# Fitting a helical minibinder to cytochrome c551 peroxidase

This site on bacterial cytochrome c551 peroxidase posed a mixed chemical problem. Its loops and helices presented aromatic rings beside charged side chains and exposed backbone, so a partner had to cover nonpolar surface without stranding polar groups away from water. All structures and binding effects described here were computed rather than measured.

Target sequence: MIKRCLLAALVLGGCVQSGTSTSDPVRTSASWSWELPFYFPAPKVPADNPMSEAKFQLGRSLFYDARLSGNGQQSCSSCHDQSKAFTDGRAVSLGSTGESTPRNAQGLANVAWHSTYTWANPALATLERQMEVPLFAEHPVEMGITDQNKATILARFQSDTALVQRFAEVFPGEPIGFPQIIKAIATFQRGLISASSKYDQYLQGKATLTSAELRGKDLFFGEQAECFHCHGSFNFNDQVRHAGSNTAETLFHNTGLYNIDGKGGFPEPNRGLFELSGVPADMGMFRAPSLRNVQLTGPYMHDGSIGTLEEVLDFYAAGGREIKTGPNAGDGRLNPFKSDLIVRIQLNEQDKANIVAFLKTLTDEKFINDQRFADPRRSK

Starting 68-residue binder: MTQKEFLAIISVAMQLAEFLRENNGEVSEEEIYEFLRFAIREYRKRYRVELSDDELLELVYEWLEERA

Computed backbone of the complex, before any changes:
Amino acid sequence: MIKRCLLAALVLGGCVQSGTSTSDPVRTSASWSWELPFYFPAPKVPADNPMSEAKFQLGRSLFYDARLSGNGQQSCSSCHDQSKAFTDGRAVSLGSTGESTPRNAQGLANVAWHSTYTWANPALATLERQMEVPLFAEHPVEMGITDQNKATILARFQSDTALVQRFAEVFPGEPIGFPQIIKAIATFQRGLISASSKYDQYLQGKATLTSAELRGKDLFFGEQAECFHCHGSFNFNDQVRHAGSNTAETLFHNTGLYNIDGKGGFPEPNRGLFELSGVPADMGMFRAPSLRNVQLTGPYMHDGSIGTLEEVLDFYAAGGREIKTGPNAGDGRLNPFKSDLIVRIQLNEQDKANIVAFLKTLTDEKFINDQRFADPRRSK
Amino acid sequence: MTQKEFLAIISVAMQLAEFLRENNGEVSEEEIYEFLRFAIREYRKRYRVELSDDELLELVYEWLEERA
């Protein structure tokens, strides 16, 4: 049997260690500790890219550095704005050549725990692997790094004396190359921890919820709306990898957003897993994103095609989306590949408003304002 | 540990946090035990988990002990 007095202390003061979030002078570059609520697992960190404060800070500098693009005008932060929980507030983003990206920019809060890192690619199972896509992709061009300009781009960093010293500290005996840049940025992204939402503070006894928020919570976790099936757990998603994981399931879902051909079709270029597999049953299959900070991460869906949380709830309550006119016309409610969990449900307008009120409690004001995650050039 | 088992443990742990909050942490170890058994039983009514109630309870206690 466990020590039951310790269980009672877990919520009231013994289970959340503060100190490193305050820029405490006791933090050193030689150590890294996770400060998490007791319901958060330890993240799984690749053995070849361990966490350190120096690497985190180097990755932070590089995340905001526009020199890491072909045109020298965009950085990772161009599509990942801290004040929007590291999204850009657009349906799709603009790449370095002015091309639109095919999908909505996902937030970066708690990405250390993701099983996969894009909307519909199970092969992108680490941050390091995923980062190659925005850096080097040509269809569409995002950051604009090519075989023709790689050396020129690296020279921008290799000629910066202060940055060279930081690379030498973090990667002793290694060159300044894209593998080192990727490892540093991935380390910064793993350090983007959002665990201080109003709902987290409520669970810890540090905040209260309104009656609307409490009712929305009950509906979210209850049998009526059953939102928990795809958006359960501490991170409000179902793709979780952690230090204790033996295997990671890569769950993807069709929610009935489209049904163009009456046979389940989704519009190009966003046909989900089908784009990679060619398997008909994979049509329109996407991962369920985290709902943490979801108030700030609109517009919604893989293509940003639903503008508000209220409209998202209307979509789910209807059991899918009917599009009556235009090139994407079709009744997504009848999509043959739609998840059995997405059924028409009875939610009156007050129920929907209450669920939206609860979802807003997943906003973490500390996270979006934390100077530790901010652009180091702008913050002082 | 499977993904389904992990999700069950986290759901129960988050419900425990709410239970302790609602009672200002003024609960006995027996009340915590009975709450966990109840939460596990209710979870398994809604979600398929291969483990028995007692097996899942043991995993939840192991989780909480590791973080104590």

Each round mutated the best design so far, called the reference.

## Round 1: Y43W and R67Q

Binder Y43, in helix 2, lay against target F228, while binder R67, in helix 3, touched target F38 and hydrogen-bonded to the backbone of P37 and F40. Together, Y43W and R67Q were expected to enhance affinity, and both were kept.

W43 reached target F221 as well as F228, whereas Q67 only grazed the F38 loop. Broader aromatic contact may have outweighed the lost hydrogen bonds, although neither mutation was tested alone.

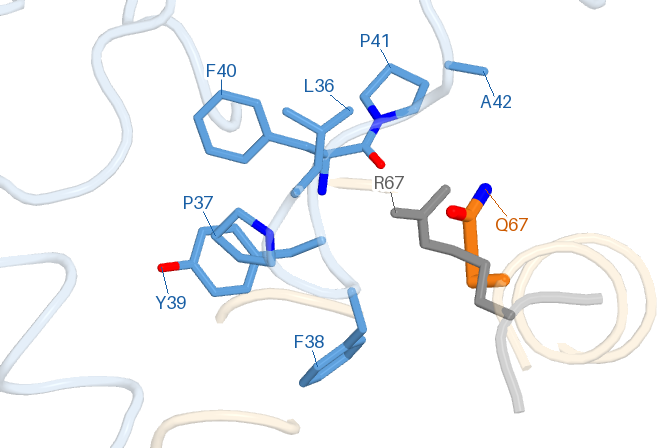
R67Q, with the old side chain in gray, the new in orange, and target residues including F38, F40 and P41 in blue. Here and below, any dashes link polar atoms that lie close in one sampled model; the text goes by what most predictions agree on, which may be fewer bonds.

## Round 2: Q3R

In binder helix 1, Q3 hydrogen-bonded to the backbone of target D238 and V240 and contacted E249. Q3R was expected to hurt, so the reference stood.

Arginine formed a salt bridge with target E249 and touched L251, but gave up those hydrogen bonds. The charge pair apparently could not replace an amide's fit to the backbone.

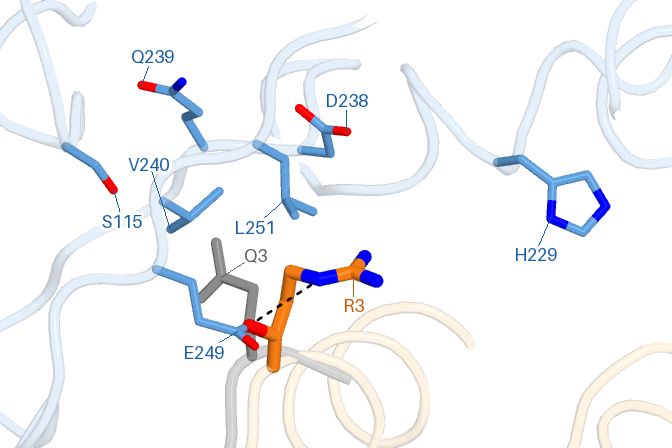
Q3R beside target D238, V240, E249 and L251.

## Round 3: L64Y

Binder L64, in helix 3, rested against target L10 and F38. L64Y was expected to reduce affinity sharply and was discarded.

The variant could not be placed reliably on the target. A larger ring with a polar hydroxyl may have been a poor fit for this nonpolar spot.

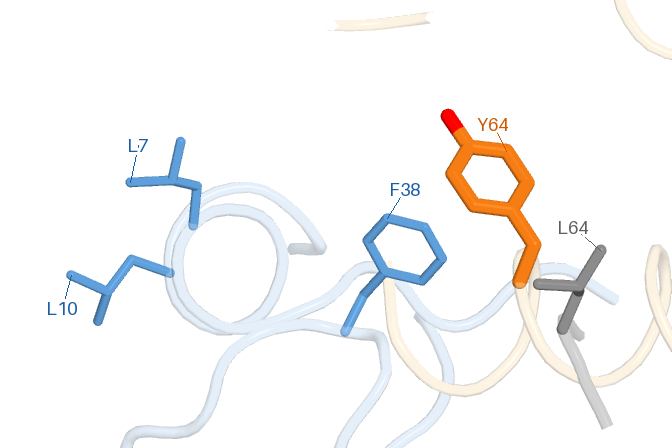
L64Y near target L7, L10 and F38.

## Round 4: L7M and E18F

On binder helix 1, L7 touched target D238, while E18 hydrogen-bonded to target Y202 and formed a salt bridge with K217. The combination of L7M and E18F was expected to hurt greatly, and neither was retained.

No dependable binding arrangement emerged. Phenylalanine could supply neither of glutamate's polar interactions, a plausible cause, though methionine's share remained unknown.

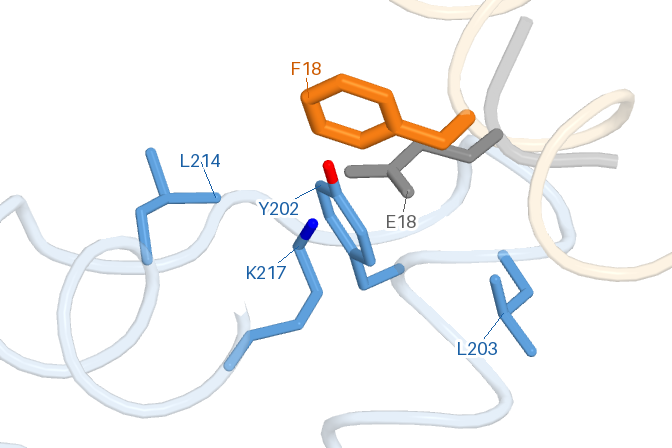
E18F with target Y202, L203 and K217.

## Round 5: I10L

Binder I10, in helix 1, met target S233 and F234. I10L was expected to help and entered the reference.

Leucine kept those contacts and added target P41, while binder A13 and M14 gained target Y39 and Y199, respectively. Lacking isoleucine's branch at the beta carbon, leucine generally suits a helix better, which may have mattered more than the added contacts.

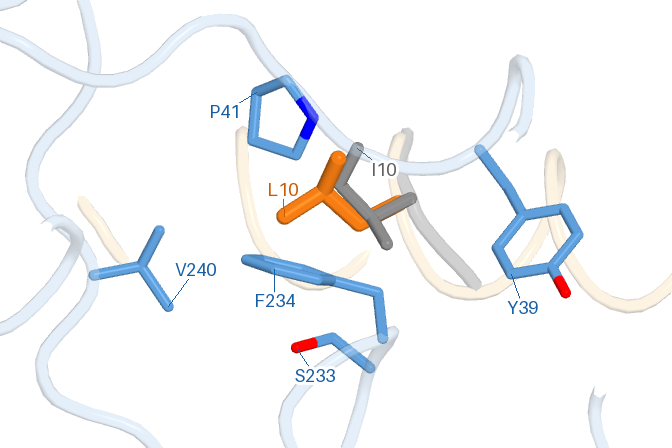
I10L among target P41, S233 and F234.

## Round 6: L7I and L36Q

Binder L7 adjoined target D238, and binder L36, in helix 2, brushed target L6. L7I with L36Q was expected to reduce affinity severely, leaving the reference unchanged.

The modelled complex was too uncertain to interpret. Beta branching in helix 1 or a polar replacement in helix 2 could have unsettled the binder, but their effects were not separated.

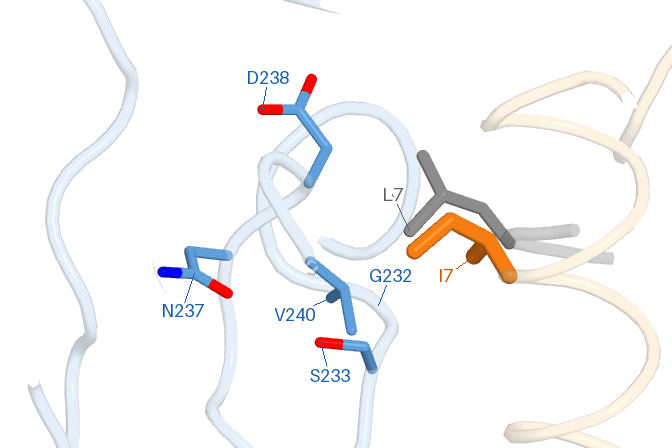
L7I near target S233, D238 and V240.

## Round 7: L7Q

L7Q changed only the binder leucine lying against target D238. It was expected to reduce affinity and was dropped.

Glutamine made a hydrogen bond to the D238 backbone, while binder W43 lost contact with target F221. The new bond perhaps failed to repay the cost of removing an amide from water.

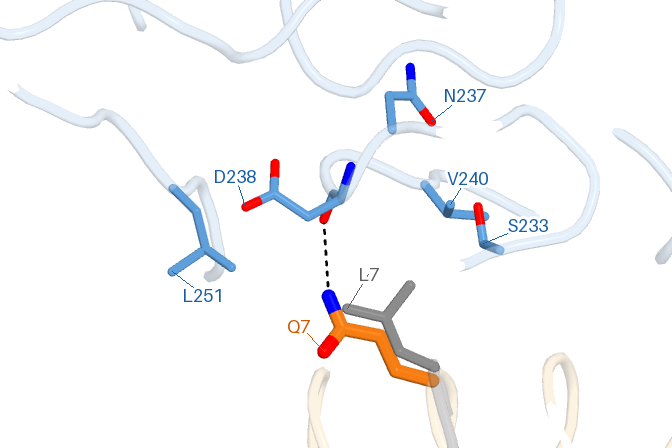
L7Q beside target N237, D238 and V240.

## Round 8: E18R

Binder E18 still engaged target Y202 and K217, and also touched L203. Reversing its charge with E18R was expected to hurt badly, so glutamate stayed.

No trustworthy placement was found. The likely difficulty was a positive side chain facing target K217, turning attraction into repulsion.

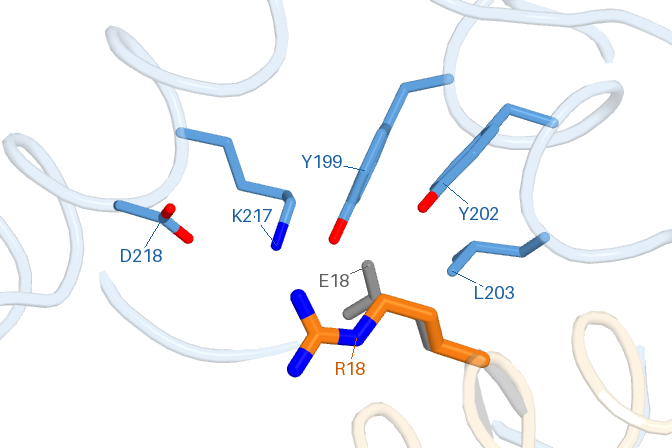
E18R laid onto the earlier design's pose, near target Y202, L203 and K217.

## Round 9: Q15F

Binder Q15, in helix 1, had no consistent partner on the target. Q15F was expected to leave affinity about the same and was not adopted.

Both the new ring and binder M14 reached target F221, but M14 lost target F234 and F236. The gains and losses may have cancelled.

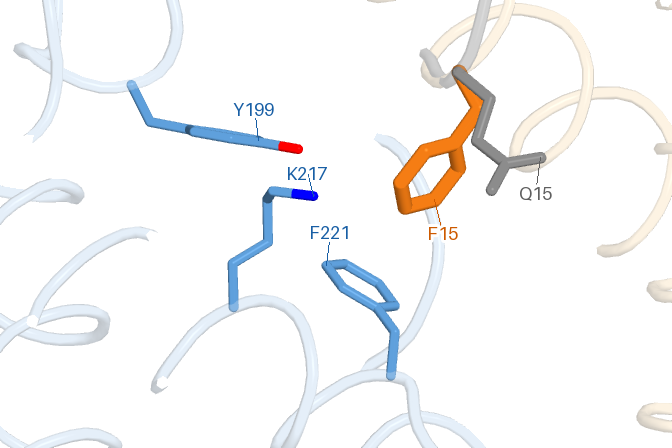
Q15F with target Y199, K217 and F221.

## Round 10: L10A

Binder L10 covered target P41, S233 and F234. Shortening it through L10A was expected to make little difference, and leucine remained.

Alanine only skimmed target S233 and F234, while binder F6 picked up F234, possibly compensating. Since alanine also favors helices, the result suggested that backbone preference mattered more here than bulk.

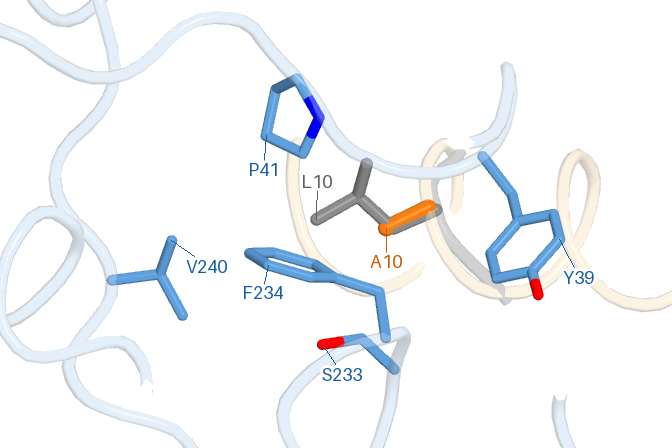
L10A among target P41, S233 and F234.

## Round 11: F6V and E29D

Binder F6, in helix 1, contacted target P41, V240 and H242, and binder E29, in helix 2, lay against target K3 and L7. Jointly, F6V and E29D were expected to enhance affinity, and both were carried forward.

V6 retained only target V240, and D29 made glancing contacts. Elsewhere, binder M1, Q3 and M14 gained target S245, L251 and L203, respectively, while other contacts disappeared. These shifts neither clearly explained the improvement nor singled out either mutation.

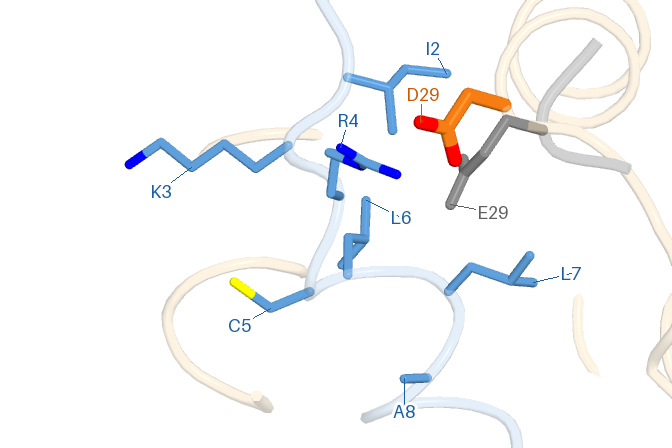
E29D near target K3, R4 and L7.

## Round 12: M14I and Y33F

Binder M14, in helix 1, spanned target L203, F221 and S233, whereas binder Y33, in helix 2, made no lasting target contact. M14I plus Y33F was expected to hurt substantially and was rejected.

I14 kept only target L203, F33 stayed unengaged, and binder E18 lost its hydrogen bond to target Y202. Losing methionine's flexible reach seemed the likelier cause, though Y33F could have affected the fold.

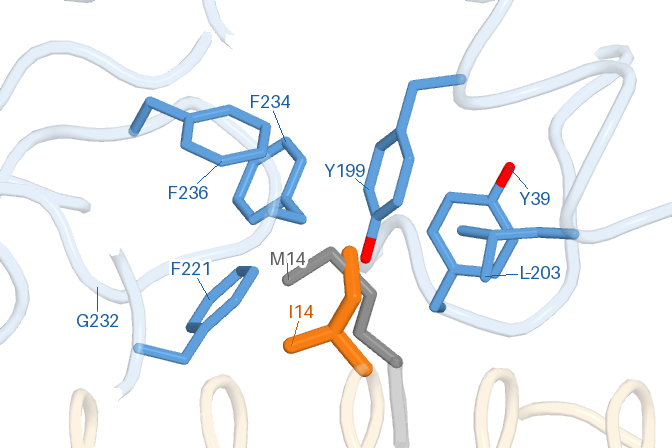
M14I amid target Y39, L203, F221 and F234.

## Round 13: W63Y

In binder helix 3, W63 leaned against target Y39 and P41. W63Y was expected to help, and the variant became the reference.

Tyrosine kept the P41 contact and hydrogen-bonded to the backbone of target F38. Binder M14 gained target Y39 and F234, and binder Q67 settled against F38. The smaller ring may have allowed closer seating along this loop.

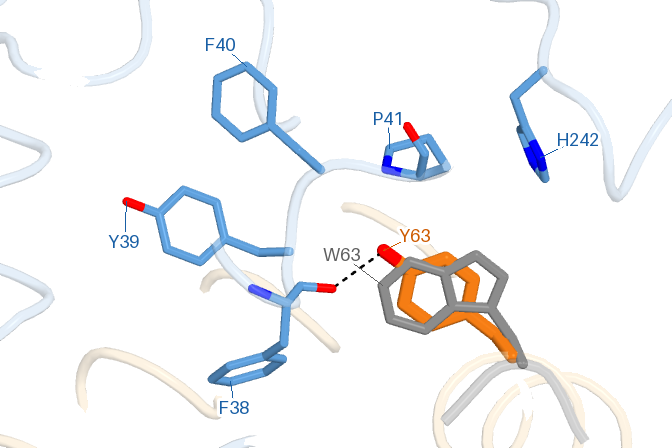
W63Y beside target F38, Y39 and P41.

## Round 14: E22K

Binder E22, in helix 1, had only marginal contact with target Y202. E22K was expected to reduce affinity and was set aside.

The lysine lay close to target K217. Repulsion between them probably outweighed a new contact between binder M14 and target F236.

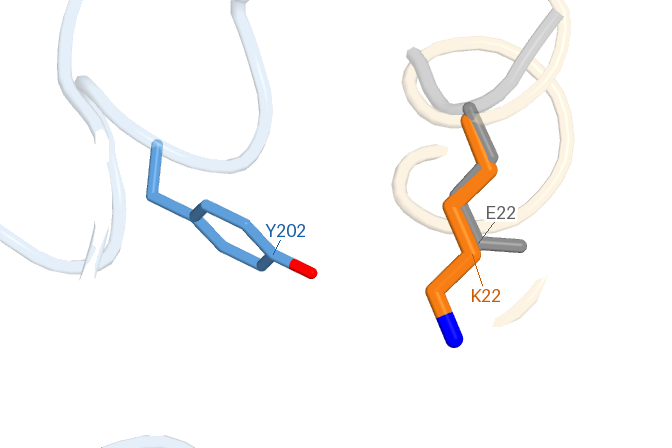
E22K near target Y202.

## The resulting design

The best design came from round 13 and carried F6V, I10L, E29D, Y43W, W63Y and R67Q. Together these mutations were expected to enhance affinity greatly over the start, and the interface was predicted with confidence.

Final sequence: MTQKEVLAILSVAMQLAEFLRENNGEVSDEEIYEFLRFAIREWRKRYRVELSDDELLELVYEYLEEQA

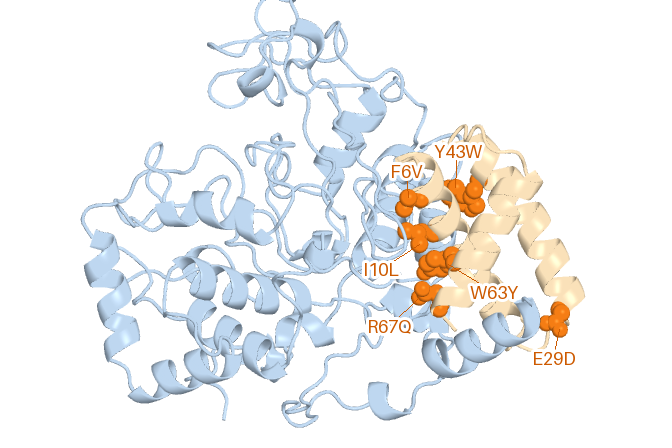
The whole final complex, with the target pale blue, the binder pale orange, and side chains differing from the start as orange spheres.

The predictions favored a nonpolar face on binder helix 1, with leucine at 7, a helix-friendly residue at 10 and probably flexible methionine at 14. Polar anchors flanked it: glutamine at 3 for the target backbone and glutamate at 18 for target Y202 and K217. Along the target's F38 loop, they favored tyrosine at binder position 63 and leucine at 64. Binder W43, against target F221 and F228, was supported only together with Q67, as V6 was with D29.

The changes predicted to be worth avoiding were positive charge at binder positions 18 or 22, arginine at 3, glutamine at 7 and tyrosine at 64.